# Fitting an antibody Fv to a CENP-V/GFA domain

A binding site that mixes charged side chains, exposed backbone and small nonpolar patches poses a chemical problem: a binder must replace the water around the polar groups while fitting closely against the rest. Here the site belongs to a CENP-V/GFA domain-containing protein from Pseudomonadota, and the binder is an antibody Fv. All structures and binding outcomes below are computational predictions, and none comes from an assay.

Target: MHKIQCQCGKLQGHIEDKGLSSRVICYCADCQAFARYLERADKVLDAHGGTEILQVAQPRIKFTQGAEHLAIMRLSEKGLFRWYSSCCNTPLGNTLSNPKLSFIGLIHSSLDASRIEQDFGNKIAKVNVASATGTPKPEQTGLMGTILRFIGMIISARISGRYKRSPLFTQAGEPVAPVTVLSREQRKTLKYGDGRGQAAQK

Starting design: VH: EVQLVESGGGLVQPGGSLRLSCAASGYSLYHYHIHWVRQAPGKGLEWVGYNYLKLGDTNYNEKFKGRFTISSDKSKNTAYLQMNSLRAEDTAVYYCSRGENNWALIYWGQGTLVTVSS VL: DIQMTQSPSSLSASVGDRVTITCRASQAISNYLAWYQQKPGKAPKLLIYSASRLVTGVPSRFSGSGSGTDFTLTISSLQPEDFATYYCQEASSNTITFGQGTKVEIK

The two are predicted to dock like this:
Amino acid sequence: MHKIQCQCGKLQGHIEDKGLSSRVICYCADCQAFARYLERADKVLDAHGGTEILQVAQPRIKFTQGAEHLAIMRLSEKGLFRWYSSCCNTPLGNTLSNPKLSFIGLIHSSLDASRIEQDFGNKIAKVNVASATGTPKPEQTGLMGTILRFIGMIISARISGRYKRSPLFTQAGEPVAPVTVLSREQRKTLKYGDGRGQAAQK
Amino acid sequence: EVQLVESGGGLVQPGGSLRLSCAASGYSLYHYHIHWVRQAPGKGLEWVGYNYLKLGDTNYNEKFKGRFTISSDKSKNTAYLQMNSLRAEDTAVYYCSRGENNWALIYWGQGTLVTVSS
Amino acid sequence: DIQMTQSPSSLSASVGDRVTITCRASQAISNYLAWYQQKPGKAPKLLIYSASRLVTGVPSRFSGSGSGTDFTLTISSLQPEDFATYYCQEASSNTITFGQGTKVEIK
């Protein structure tokens, strides 16, 4: 089992051993904006604005304590659900809003860096590289394998009915916490990422 | 450890004003909705309002608009409840509270008593 | 705007009894309903969030259920430390509304 833990330790859980997984660095502007929303960009983003993600099916996740600290935001009304631990603002992962599409992209900030290669291998795809910062930009790699494993984990969880065991959605299919949605103006500020904070910065 | 400590309660005459403080420690209040909830003696809980500095958002129970103002100071990590034109029915214990999302209130202070009496 | 009505307003029960408290919203709300326990002289304590999810450290004899307008808190086997007042709370808008409370007294 691979441990999940927020920075302060109040939210804890694990990823069960069996199932498809993909290691991915995503350079998209939305992943960058999420890290800035939590004021964790320095800990989450690499030198090119990439977020290291582990994709797994949601039913593989078990929270053992602190699930009351789960929080959700969306950058827009149509964006991914962006999950974090509100006790210490540790980014956790990203999901679709449809509980039947039962994947999560877990963000490395909640995972055990000492065991990630042992548990999930050392091949890491790079995607959405057009939005990467700095020069030279990373080259996109591993996209097809990532897509195939993504489809496989969603289909497997849906056909087997295991998506209903997700800790992130109720049996009625609602997320377990209310969702904060940013305004267009707030989203724009986060995507440009120039360090201009609101008057009441951290 | 997350802590919220209210202060500034006391005896005040009708028509007077009072400013309550909620000192937060163990976290930055910038990232959270900070709520004020009051409880008159022998009565239930009554939500007053919140401030959320990160998004510049403040909202009130309609009952208190115009008389009560909620604000926060990031540099002092402190939330405030300014109460004006106080009436006897405002006599209550006032709590500040923080949720892990914008609605479930996990962390509470000990409360501070405001008594409005001649 | 939204009113939350709890039933009963008070009850007396013996240790070991199953206790049920209901909360009704004046209009349909989301499942973002919370339950709190408050003992005399203390701040409220969150027990349940999202209608049915238990806060870490809360005893498993507490459970919540319901959706729409009707929500229930159940204590499966009442213990002496469960003497308290219980409140429901909704947050389906930018506001919060508490129920009026249910006082649970030990016989």

HC and LC mark the binder's heavy and light chains, each numbered sequentially; residues without these labels belong to the target. Each trial mutates the current lead, initially the starting design, and is compared with it.

## Trial 1

Swapped into the current lead, HC L53→P/Y107→K is predicted to impair binding severely. HC L53, in CDR-H2, has no steady target contact, whereas HC Y107, in CDR-H3, hydrogen-bonds to target K10 and rests against H69. The variant cannot be placed reliably. Lysine could repel K10, and proline could distort its loop.

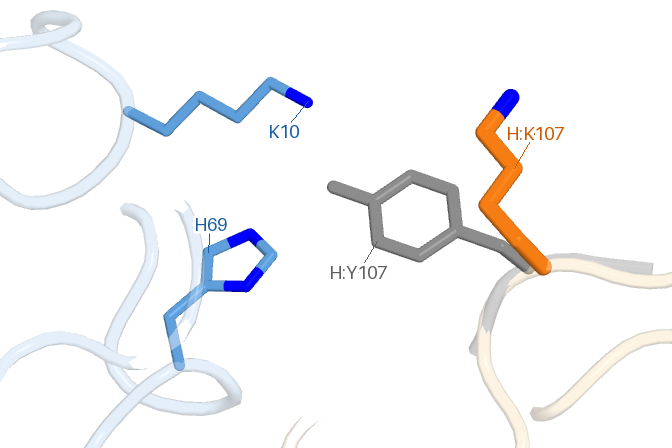
HC Y107→K beside target K10 and H69, with the old side chain gray, the new one orange and target residues blue. Throughout, dashed lines are the polar contacts of just the one model drawn; the text counts only contacts that most of the models share.

## Trial 2

After HC I106→L, the binder is expected to lose affinity. The CDR-H3 isoleucine lies against target E68, and the variant's binding geometry is uncertain. Because leucine is its isomer, shape probably matters more than hydrophobicity alone.

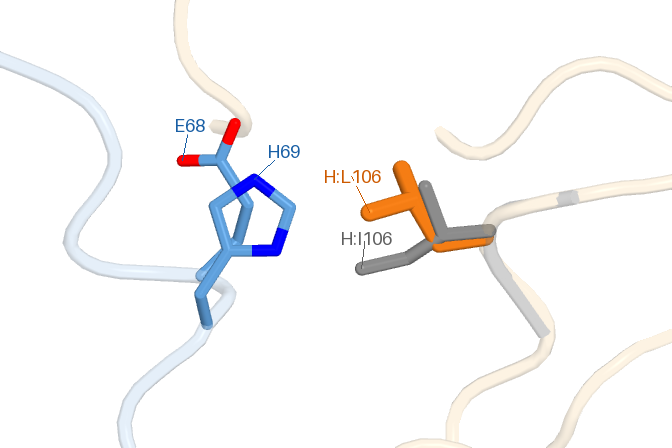
HC I106→L, overlaid on the earlier design's pose, near target E68 and H69.

## Trial 3

HC I106→V/Y107→G seems, in the model, to strongly disfavor complex formation. No dependable pose emerges. Valine offers less surface to target E68, and glycine has no side chain for K10 or H69, so either could contribute.

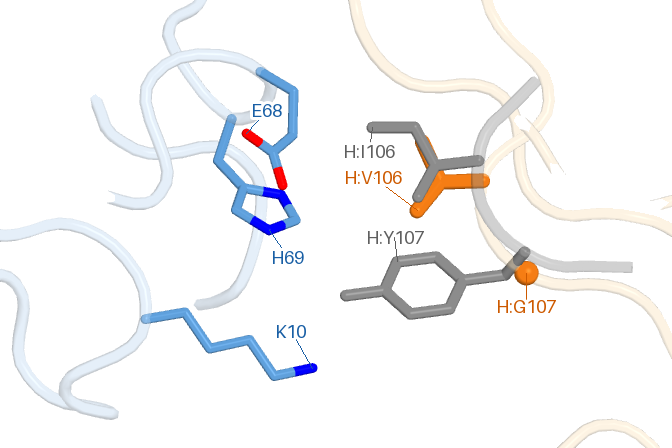
HC I106→V/Y107→G with target K10, E68 and H69.

## Trial 4

The HC Y30→R/E100→Y variant is predicted to lose much affinity. HC Y30, in CDR-H1, touches target E39, and HC E100, in CDR-H3, hydrogen-bonds to S86. Arginine might pair with E39, but tyrosine replaces a carboxylate with a bulky ring. With the new arrangement unresolved, their effects cannot be separated.

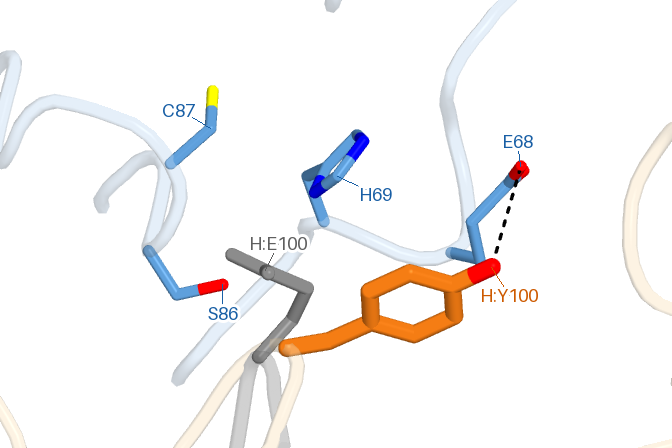
HC E100→Y among target E68, H69, S86 and C87.

## Trial 5

Of the current lead and the LC V55→I variant, the better predicted binder is the lead. The CDR-L2 valine sits against target E68. The variant has no trustworthy pose, but the loss suggests little room for an extra carbon.

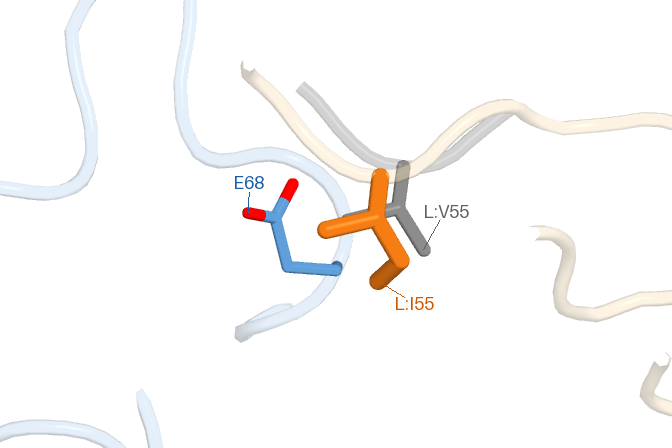
LC V55→I next to target E68.

## Trial 6

Introducing HC L53→Y/LC Y49→H sharply impairs predicted binding and leaves the docking uncertain. HC L53 has no steady contact, but framework residue LC Y49 lies on target E68 and hydrogen-bonds to the backbone of A67 and E68. Histidine may be too short to reach that backbone, although the added heavy-chain bulk could also hurt.

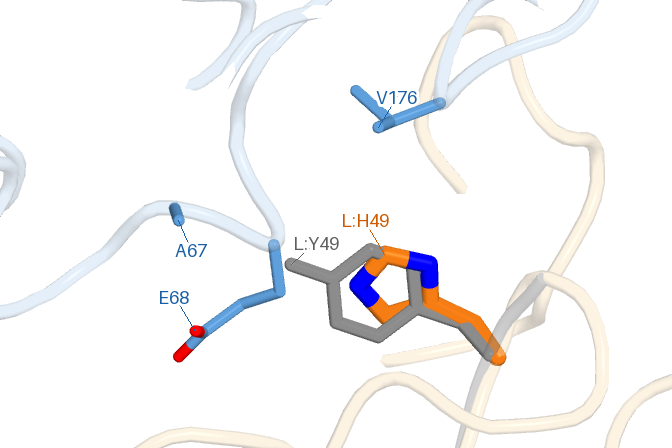
LC Y49→H, superimposed on the earlier design's pose, with target A67, E68 and V176.

## Trial 7

After HC E100→D/LC R53→K, the binder shows a large computed loss in affinity and no well-defined pose. Both mutations preserve charge but shorten reach. Aspartate may fall short of target S86, and lysine lacks the flat guanidinium of LC R53, the CDR-L2 residue touching V176.

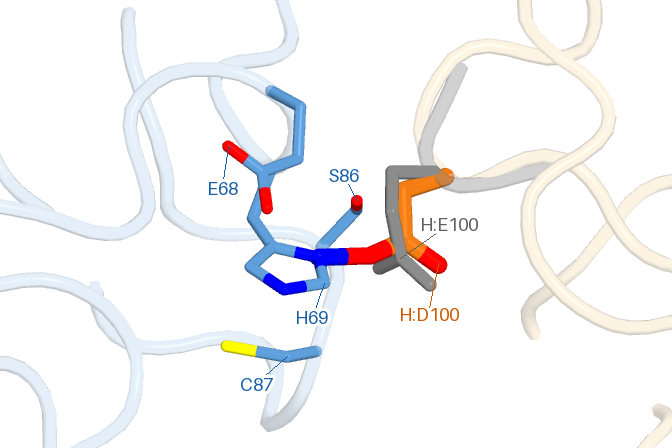
HC E100→D with target E68, H69, S86 and C87.

## Trial 8

Relative to the current lead, HC Y32→H is predicted to strongly favor complex formation. In CDR-H1, both tyrosine and histidine touch target S86 and hydrogen-bond to its backbone, so these contacts do not explain the gain. The smaller ring may simply sit more comfortably against this loop. The variant becomes the current lead.

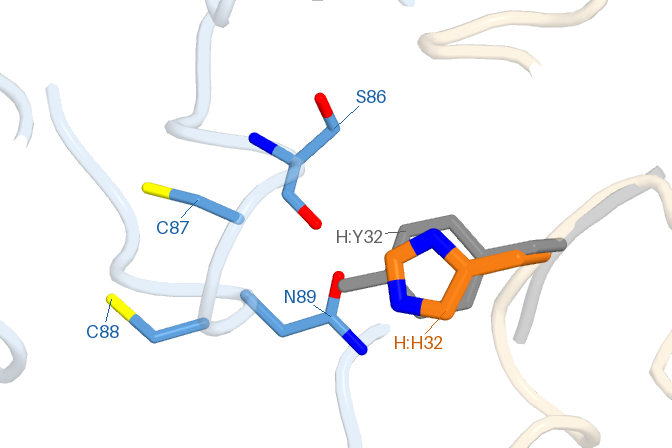
HC Y32→H beside target S86, C87, C88 and N89.

## Trial 9

The HC L55→Q variant is expected to lose considerable affinity. The CDR-H2 leucine nestles against target L182 and Q186, and its backbone hydrogen-bonds to Q186. The variant cannot be positioned with confidence. Glutamine plausibly makes a poorer partner for the nonpolar L182.

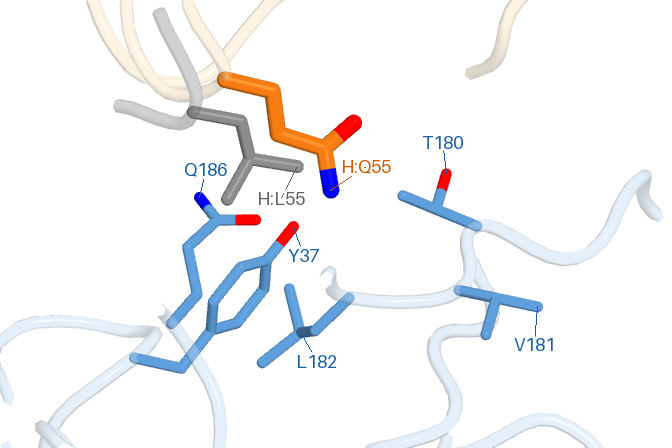
HC L55→Q near target Y37, L182 and Q186.

## Trial 10

Between the current lead and HC H31→F/LC Y49→N, the prediction favors the lead by far. HC H31, in CDR-H1, touches and hydrogen-bonds to target E39 and N89, and phenylalanine cannot make those side-chain bonds. Asparagine removes the ring that LC Y49 lays on E68. Either may matter, and the variant's contacts remain unknown.

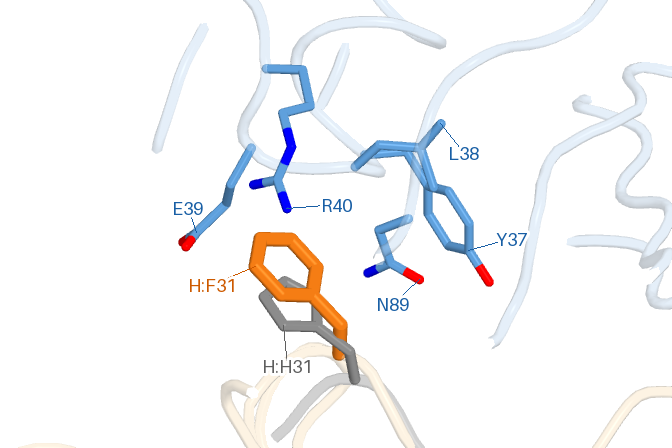
HC H31→F near target Y37, E39 and N89.

## Trial 11

Placed in the current lead, HC Y30→L/Y107→L greatly impairs modelled binding, and no reliable complex results. The tyrosine at HC 30 touches target E39, while that at HC 107 engages K10 and H69. Leucine retains hydrophobic bulk but offers neither a flat ring nor a hydroxyl for these polar partners.

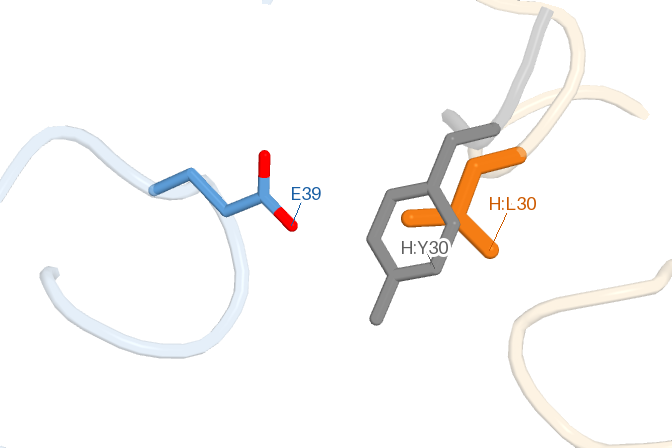
HC Y30→L beside target E39.

## Trial 12

After HC Y52→V, predicted affinity falls steeply. The CDR-H2 tyrosine hydrogen-bonds to target Y37, which the short, nonpolar valine side chain cannot do. The new pose is doubtful, but this single mutation suggests that the tyrosine's reach, polarity or both are important.

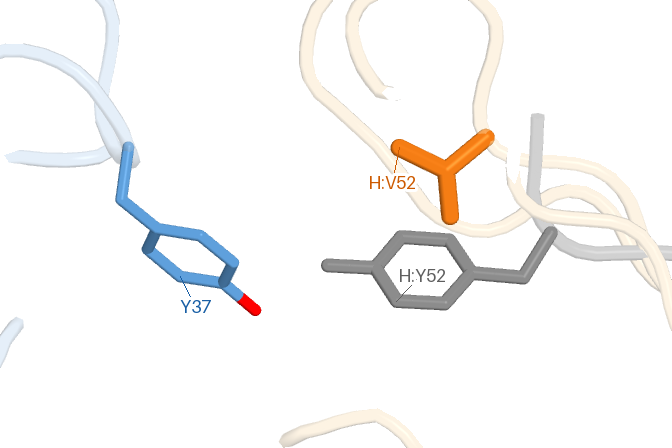
HC Y52→V with target Y37.

## Trial 13

LC Y49→L appears, by computation, to strongly disfavor complex formation. Leucine still touches target E68 but loses the hydrogen bond to its backbone. Elsewhere, LC R53 gains a bond to the P167 backbone, while LC Y32 loses one to the A177 backbone. Nonpolar contact alone seems insufficient. Together with the histidine and asparagine variants, this points to a need for both a ring and a far-reaching hydroxyl.

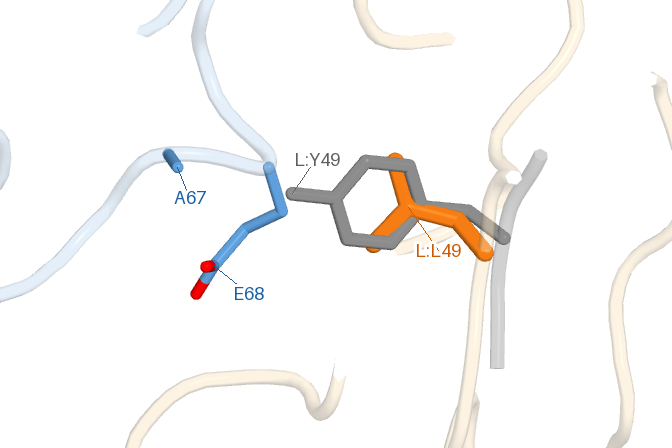
LC Y49→L beside target A67 and E68.

## Trial 14

The HC L55→Y/Y107→W variant is predicted to lose substantial affinity, and its placement is ambiguous. Tyrosine may crowd target L182 and Q186, where leucine fits. Tryptophan keeps an aromatic face for H69 but lacks a hydroxyl for K10.

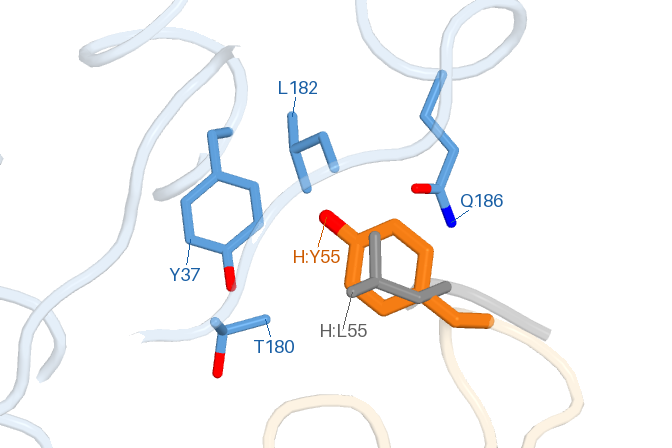
HC L55→Y near target Y37, L182 and Q186.

## Trial 15

Of the current lead and HC L55→I/LC Y32→E, the lead is much the better predicted binder. LC Y32, in CDR-L1, covers target A177 and P178 and hydrogen-bonds to the backbone of P175 and A177. Glutamate would bring charge to this largely nonpolar loop, while isoleucine alters the shape presented to L182. No credible pose distinguishes these explanations.

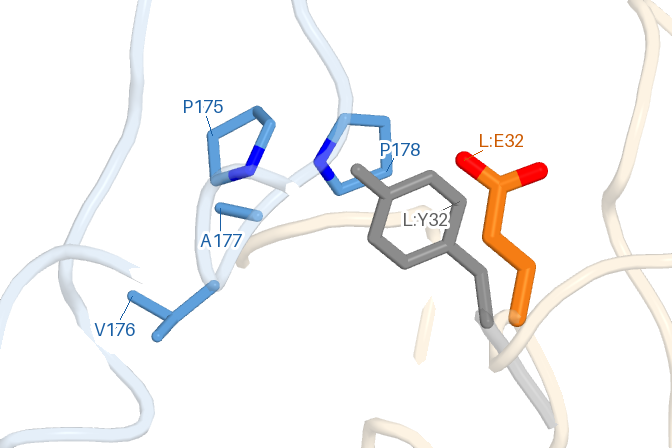
LC Y32→E, laid over the earlier design's pose, with target P175, V176, A177 and P178.

## Trial 16

Swapped into the current lead, HC N101→G/LC A91→L greatly boosts predicted binding. HC N101, in CDR-H3, hydrogen-bonds to the target L70 backbone and touches A71, whereas glycine only grazes the surface. In CDR-L3, LC A91 has no steady contact, but leucine reaches P178. In addition, HC N102 gains a hydrogen bond to the E68 backbone, and LC Y49 gains contact with A67.

Glycine may let the loop settle while leucine covers the proline ring, though neither can be credited alone. Both mutations pass into the new current lead.

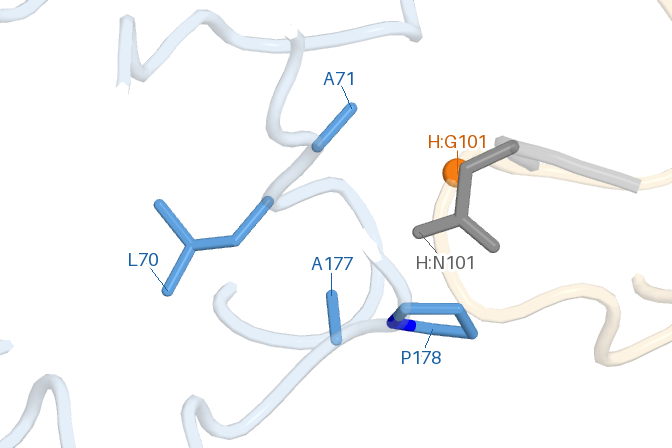
HC N101→G among target L70, A71, A177 and P178.

## Trial 17

After LC L91→P, the binder is expected to lose affinity. Leucine rests on target P178, whereas proline makes no steady contact. This supports a role for leucine's reach, although proline may also reshape CDR-L3.

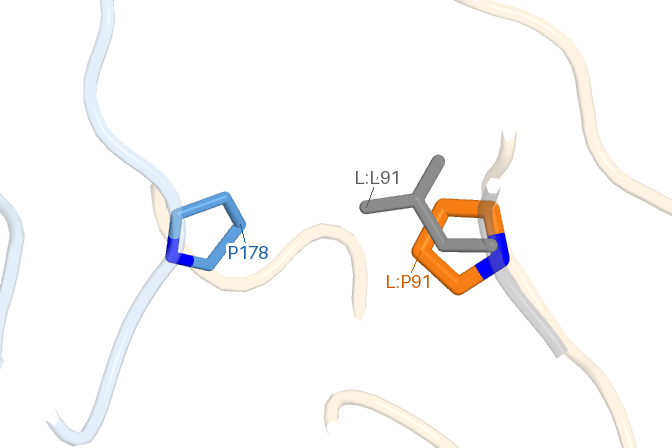
LC L91→P beside target P178.

## What the predictions favor

The best design comes from trial 16 and carries HC Y32→H/HC N101→G/LC A91→L. It is predicted to bind far better than the starting design, and its interface is modelled with confidence.

Final design: VH: EVQLVESGGGLVQPGGSLRLSCAASGYSLYHHHIHWVRQAPGKGLEWVGYNYLKLGDTNYNEKFKGRFTISSDKSKNTAYLQMNSLRAEDTAVYYCSRGEGNWALIYWGQGTLVTVSS VL: DIQMTQSPSSLSASVGDRVTITCRASQAISNYLAWYQQKPGKAPKLLIYSASRLVTGVPSRFSGSGSGTDFTLTISSLQPEDFATYYCQELSSNTITFGQGTKVEIK

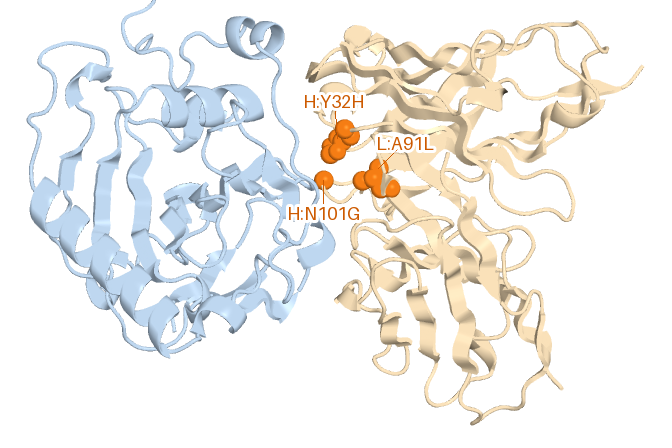
The whole final complex, with the target pale blue, the binder pale orange and side chains that differ from the start as orange spheres.

Around target E68, the predictions favor closely fitted aliphatic residues, HC I106 and LC V55, together with hydrogen bonds from LC Y49, LC T56 and HC N102. The loop from P175 to P178 suits rings and nonpolar side chains: LC Y32, HC W103 and LC L91 all meet P178, while LC Y32 and LC S50 bond to the loop's backbone.

Elsewhere, polar partners are favored: HC H31 for E39 and N89, HC Y52 and HC K54 for Y37, HC E100 for H69 and S86, and HC Y107 for K10. Leucine at HC 55 suits L182. The compact HC H32 and HC G101 belong to the favored design, although neither is among its principal final contacts.

The clearest changes to avoid are removing the tyrosine at HC 52 or LC 49, putting a polar side chain at HC 55 or proline at LC 91, and reshaping the aliphatic residues beside E68. Evidence for keeping HC H31, HC E100, HC Y107 and LC Y32 is less direct, since they change only in double mutants. At this site, the predictions favor preserving a side chain's shape and reach as well as its chemical class.